Designing a minibinder against a molybdopterin synthase sulfur carrier subunit

The starting design is a 92-residue helical minibinder that lays its second and third helices against the target, the molybdopterin synthase sulfur carrier subunit from a candidate division KSB1 bacterium. All structures and binding effects here are computed, not measured.

Target sequence: MKIRILLYASLRDAVGAREVEIELPGPLTPLQIAERLASQYPRLGPHLKSLSFAVDGEFVPAHAALTQVRELALLPPVSGGLGQAW

Starting design: SVEEEKKRQRETIKELKEKAERLRRRMEREGAPASLMGLMKMAFGVFENYERAGPLKLSKSELEADVYLLGSIVEDIPDKFEKWLEERARRQ

Here is the predicted structure of the unmutated complex.
Amino acid sequence: MKIRILLYASLRDAVGAREVEIELPGPLTPLQIAERLASQYPRLGPHLKSLSFAVDGEFVPAHAALTQVRELALLPPVSGGLGQAW
Amino acid sequence: SVEEEKKRQRETIKELKEKAERLRRRMEREGAPASLMGLMKMAFGVFENYERAGPLKLSKSELEADVYLLGSIVEDIPDKFEKWLEERARRQ
């Protein structure tokens, strides 16, 4: 299954694109998806511990079970936090 | 000075929010799709967290990061919205 990854700020620098599409073997959490992306884009590795994630405009926890998700936004740390632990 | 730079950064974020508010109103008038409205919702979520953090309490590096993040989100949306309008116009 394919998922579109939206990248913002320094994450665009790490990947070299505003968005990318990757193939997934099945449902994964936001962090698992980011880890898979980092295997293709090693400069993303240092960012992994501090990412925020959004689906359909809603911020989601890094370990949330994602079902039927076609698009995931990755963001660097946000001032004030998003009320979610990572 | 550092304080003058921080003041400019806070003003930049204010200007970004005003731009996003105008764009959101236009997108609502035009009936923009849920996917684009979701990106706008995400942007305003980030603005809300920035405001909750207390902009006067943020360091220069924190403000720089917020300007970069908010700028990248807010400036991404107009391109996607204009492409959507073009696609809609072709269907008519």

At the center, binder M42 rests on target Y8, A54, F59, A73 and L75, with binder V46, L69 and I73 adding nonpolar contacts. Around them, binder K41, D76, D79 and K80 form salt bridges. Each round is compared with the reference, the best design so far, and substitutions always name binder residues.

Round 1 makes L69->F and D79->A. L69 nestles against target A9, L75, P76 and V78, while D79 pairs with target R18. Carrying both, the binder is predicted to interact far more weakly than the reference. No reliable pose emerges. Crowding by the ring and loss of the salt bridge are both plausible causes.

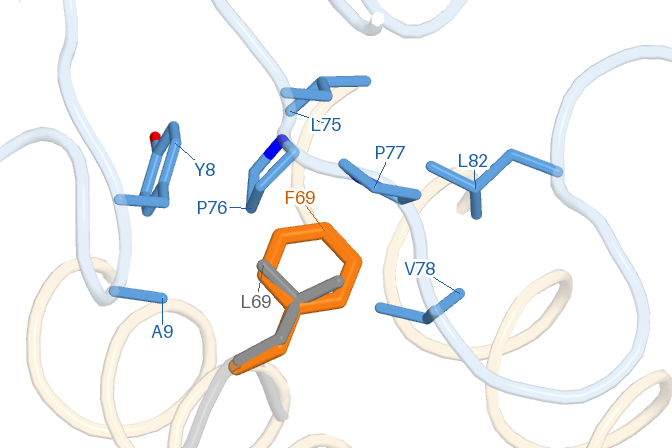
L69->F near target A9, L75, P76 and V78, with the old side chain gray, the new one orange and target residues blue. Only one of the repeated predictions is pictured each time, with dashes for its possible hydrogen bonds; a bond that most other predictions lack is treated as absent in the text.

Round 2 makes L39->F and V46->E. L39 grazes target L6, Y8 and E71, and V46 rests on target V78. Predicted binding worsens. F39 settles on target L6, but E46 only brushes its surroundings, and binder M42 loses target A54. A carboxylate probably fits poorly on this nonpolar surface.

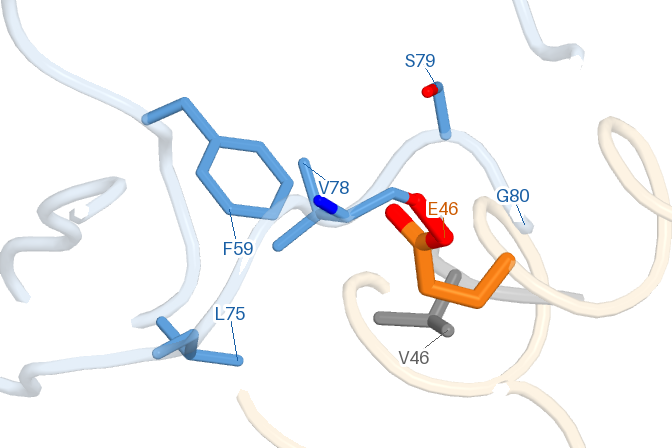
V46->E near target F59, V78 and S79.

Round 3 combines A53->T, at a contact with target S79, and L69->W, in the nonpolar patch around target V78. Grafting them onto the reference loosens its predicted grip. T53 has no steady partner. W69 keeps leucine's contacts and hydrogen bonds to the target P76 backbone, but binder M42 loses target Y8, suggesting that the bulky ring disturbs nearby packing.

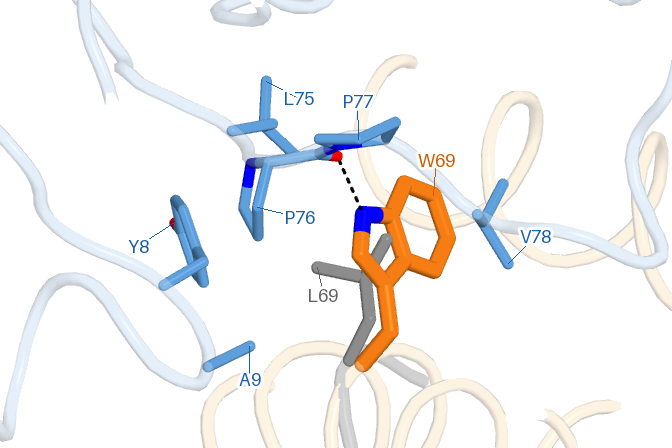
L69->W near target A9, L75, P76 and V78.

Round 4 makes R52->T and D76->N. R52 has no steady contact, whereas D76 lies on target Y8 and forms salt bridges with target R12 and R18. The computed verdict is destabilizing. T52 remains unengaged, and N76 offers the arginines only hydrogen bonds. Binder E75 takes up the salt bridges, apparently without making up for the change.

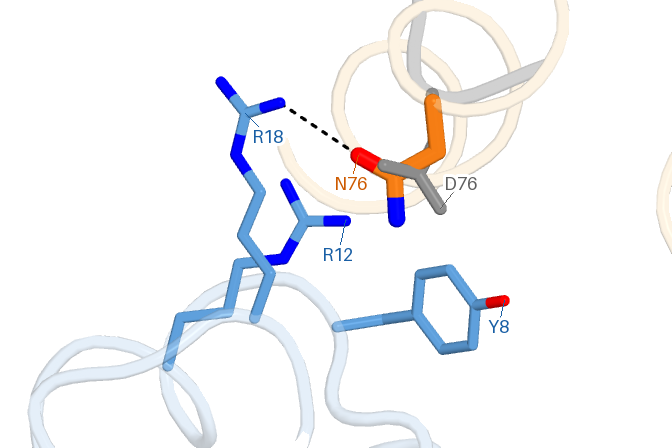
D76->N near target Y8, R12 and R18.

Round 5 pairs L69->Q, again in the nonpolar patch, with K80->R, where lysine bridges to target E19 and lies near target R4. With these, the modelled interaction is weaker than the reference's. R80 keeps the same partners, while Q69 trades leucine's packing for a hydrogen bond to the target P76 backbone. That lost packing is the likelier cost.

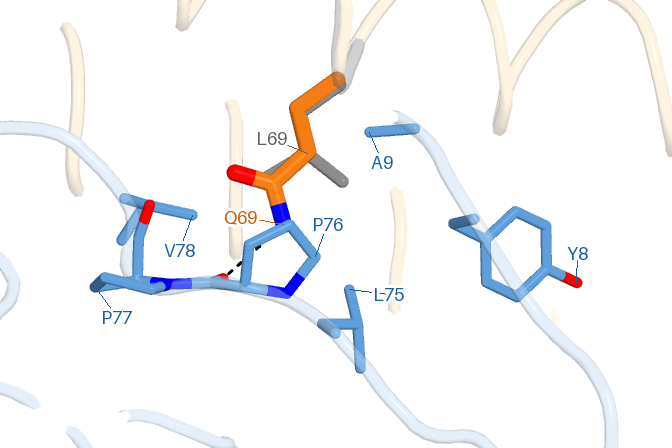
L69->Q near target A9, L75, P76 and V78.

Round 6 makes S35->R and G45->S. S35 has no steady partner, and G45 just skims target F59. Predicted binding improves, and this design becomes the reference. R35 lies against target E71 and forms a salt bridge with it, despite the like charge of target R4 nearby. S45 meets target F59, and binder L39 closes onto target L6. Either substitution may help, since each adds contact where there was little.

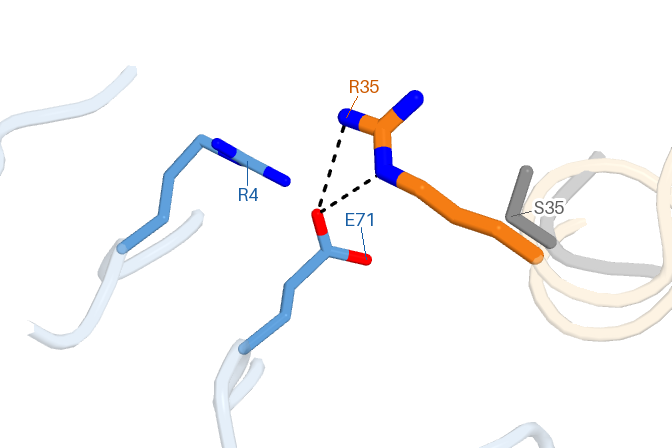
S35->R near target R4 and E71.

Round 7 makes E62->N and Y68->F. E62 grazes target S79. Y68 rests on target A9 and S10 and hydrogen bonds to target D13 and the A9 backbone. Adding the pair leaves the predicted grip about the same, so the reference stays. N62 remains peripheral, and F68 keeps the packing without the hydrogen bonds, suggesting that the hydroxyl contributes little.

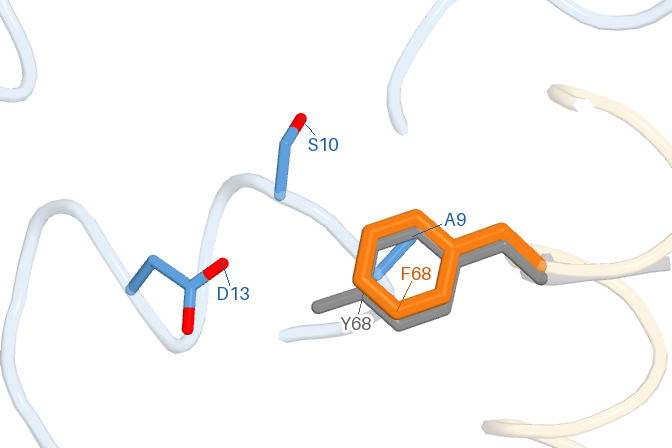
Y68->F near target A9, S10 and D13.

Round 8 combines E62->S, at the fringe by target S79, with L69->W, replacing the leucine against target A9, L75, P76 and V78. The prediction is strongly destabilizing. S62 still makes scant contact. W69 again bonds to the target P76 backbone, but the pose shifts, W69 leaves target A9, and binder R35 loses target E71. Tryptophan seems too large to sit here without displacing other contacts.

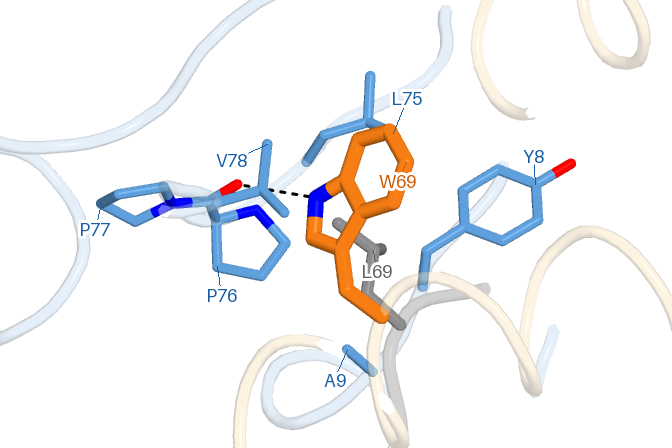
L69->W near target A9, L75, P76 and V78.

Round 9 makes N49->A and A65->R. In the reference, N49 only brushes the target loop from V78 to L82, and A65 has no steady contact. Carrying both, the binder is predicted to interact more strongly, and it becomes the reference. A49 touches the loop just as lightly, but R65 hydrogen bonds to target S79. Binder Y50 gains a backbone-to-backbone bond with target S79, R52 bonds to the target G81 backbone, and D66 meets target V78. The smaller alanine may let the loop settle closer, though the two substitutions are not separated.

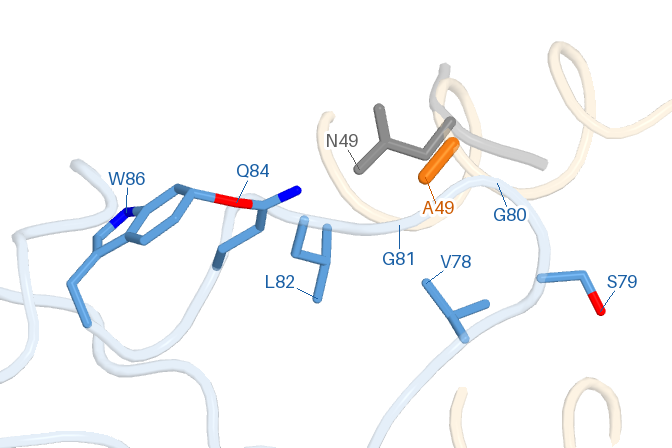
N49->A beside the target loop from V78 to L82.

Round 10 makes A53->S and A89->R. A53 touches target S79, and A89 has no steady partner. Predicted binding holds, and the reference stays. S53 keeps its contact and R89 finds none, so the interface presumably changes little.

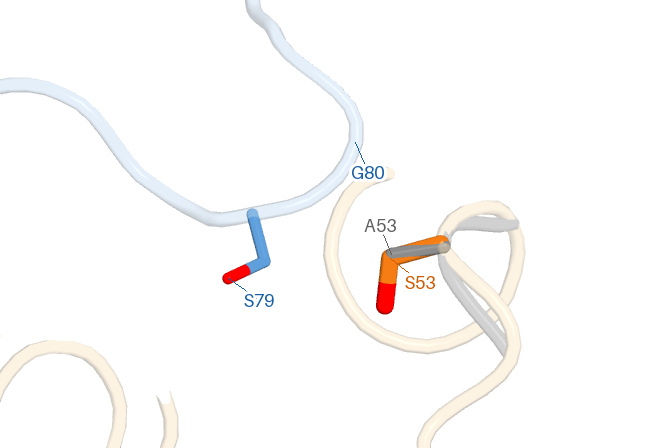
A53->S near target S79 and G80.

Round 11 tries A53->S, beside target S79, with S72->D. S72 touches target Y8 and hydrogen bonds to target A9 and R12. Grafting these on leaves the modelled grip essentially unchanged, and neither is kept. D72 forms salt bridges with target R12 and R18, but binder D76 loses its bridge to R12. The aspartates may simply be sharing the same partners.

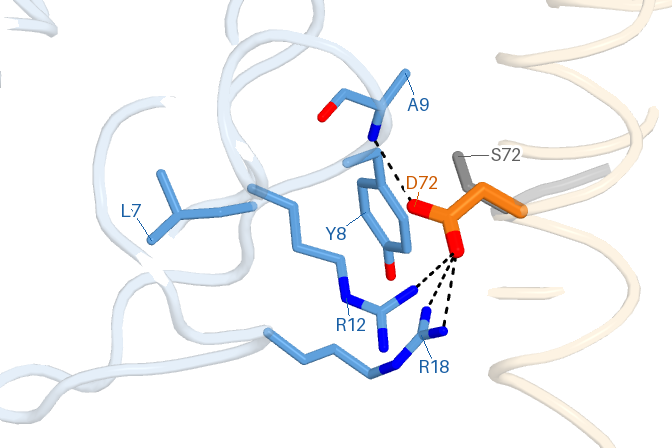
S72->D near target Y8, A9, R12 and R18.

Round 12 joins A53->S, at the same target S79 contact, to D79->E, at the salt bridge with target R18. The computed verdict is neutral, and the reference stands. Both contacts survive, so this bridge appears to tolerate a longer acid.

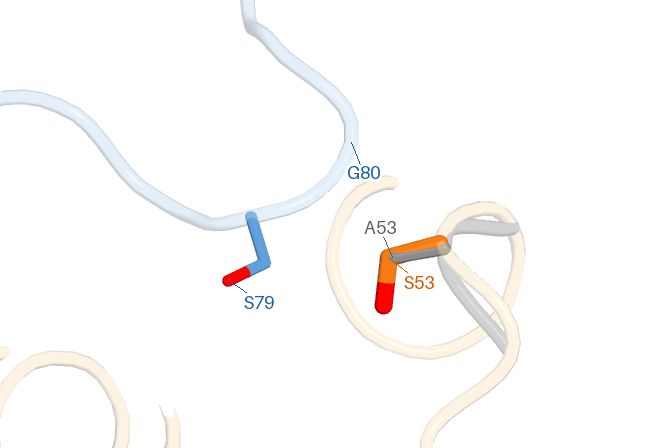
A53->S beside target S79 and G80.

Round 13 makes K41->R and R65->K. K41 lies on target G57 and pairs with target E58, while R65 bonds to target S79. The variant's predicted interaction roughly matches that of the reference, which stays. R41 keeps the salt bridge and bonds to the target D56 backbone, whereas K65 has no steady contact. Either the R65 bond matters little or the changes offset each other.

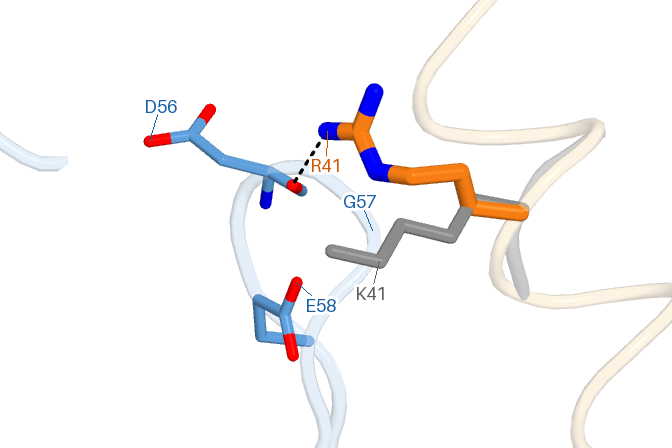
K41->R near target D56, G57 and E58.

Round 14 makes V46->L and Y50->M. V46 rests on target V78 and L82, and Y50 shares a backbone hydrogen bond with target S79. Predicted binding worsens. L46 also reaches target L75, but M50 lacks the backbone bond, and binder D66 loses target V78. Methionine has the same backbone groups as tyrosine, so the new side chains probably alter how the loop sits.

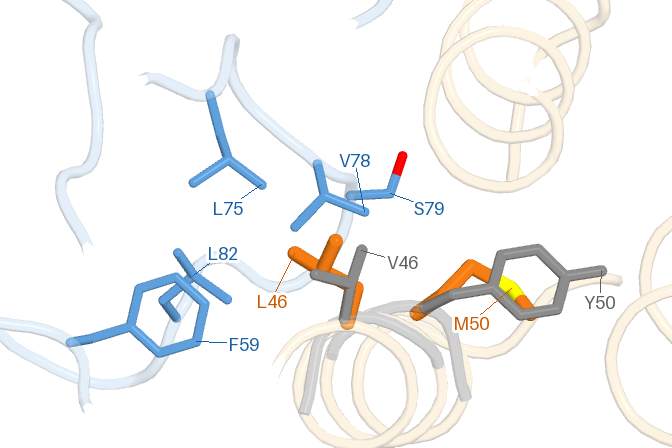
V46->L and Y50->M near target L75, V78, S79 and L82.

Round 15 makes Y68->E and K80->M. Y68 contacts target A9 and D13, and K80 pairs with target E19. Together they leave the predicted grip about where it was, and the reference stays. E68 still touches target A9 but brings a like charge near D13, and M80 has no steady partner. The contacts do not explain this tolerance, though these edge interactions may simply be weak.

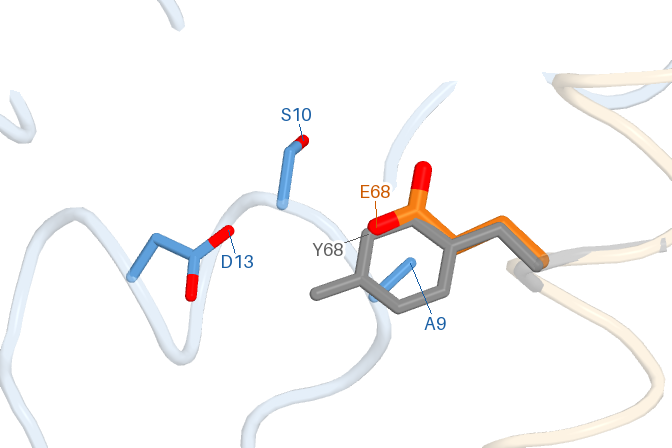
Y68->E near target A9, S10 and D13.

Round 16 makes R35->F and I73->K. R35 pairs with target E71, and I73 lies against target Y8. The prediction is severely destabilizing, with no dependable pose to inspect. Removing a salt bridge and putting a charge into nonpolar packing could each contribute.

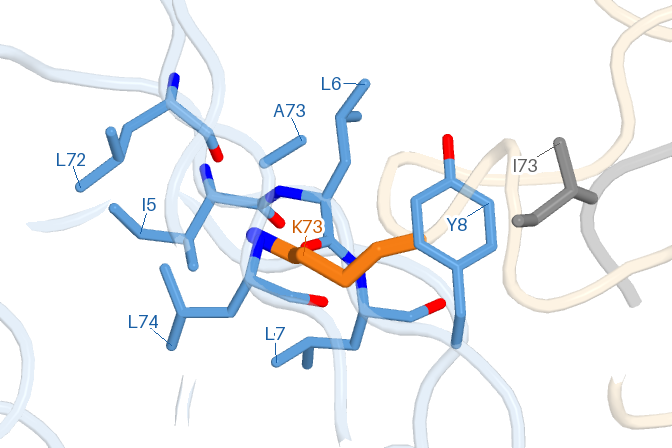
I73->K near target L6, Y8 and A73, with the variant laid onto the earlier design's pose.

Round 17 makes S72->W and D76->F. Both original residues touch target Y8, with S72 hydrogen bonding to target A9 and R12, and D76 bridging to target R12 and R18. Carrying both, the binder is predicted to interact far more weakly than the reference. It finds no convincing pose. The large rings probably crowd this site while depriving the arginines of an acidic partner.

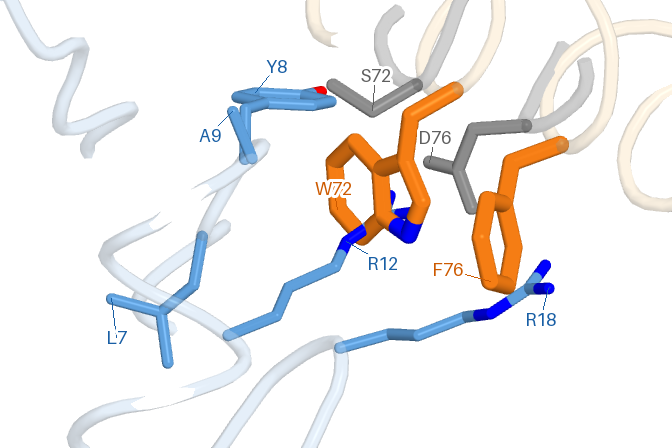
S72->W and D76->F near target Y8, R12 and R18, with the variant laid onto the earlier design's pose.

The best design overall comes from round 9 and carries S35->R, G45->S, N49->A and A65->R. It is predicted to bind far better than the starting design, with a confidently modelled interface.

Final design: SVEEEKKRQRETIKELKEKAERLRRRMEREGAPARLMGLMKMAFSVFEAYERAGPLKLSKSELERDVYLLGSIVEDIPDKFEKWLEERARRQ

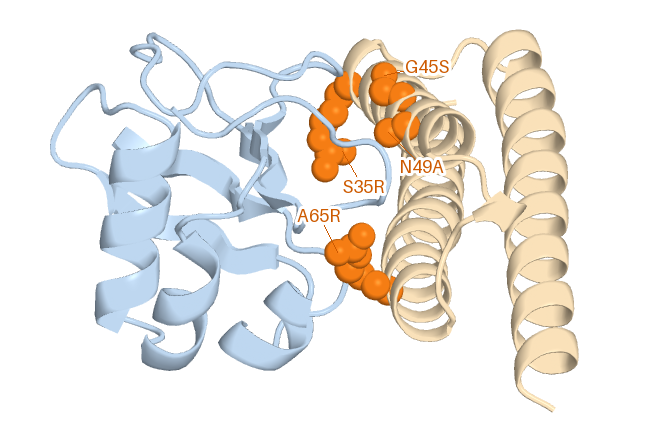
The final complex, with the target pale blue, the binder pale orange and side chains that differ from the start as orange spheres.

The predictions favor a center of moderately sized nonpolar side chains: binder M42 and I73 on target Y8, and V46 and L69 on target V78. Position 42 is never varied, and substitutions always come in pairs, so individual preferences remain inferences. Still, every variant replacing L69, whether with an aromatic or a polar residue, fares worse.

Around that center, the predictions favor an acid at binder 76 facing target R12 and R18, with a small polar residue at 72 and either acid at 79. They also favor arginine at 35 toward target E71, together with serine at 45 against target F59. Along the target loop at S79, the preferred arrangement has alanine at 49, arginine or lysine at 65, a small residue at 53, and V46 and Y50 preserved. Binder 41 accepts lysine or arginine, and 68 and 80 appear forgiving. The changes to avoid, by these predictions, are charges at 46 or 73, large rings at 69, 72 or 76, and giving up central packing for an extra hydrogen bond.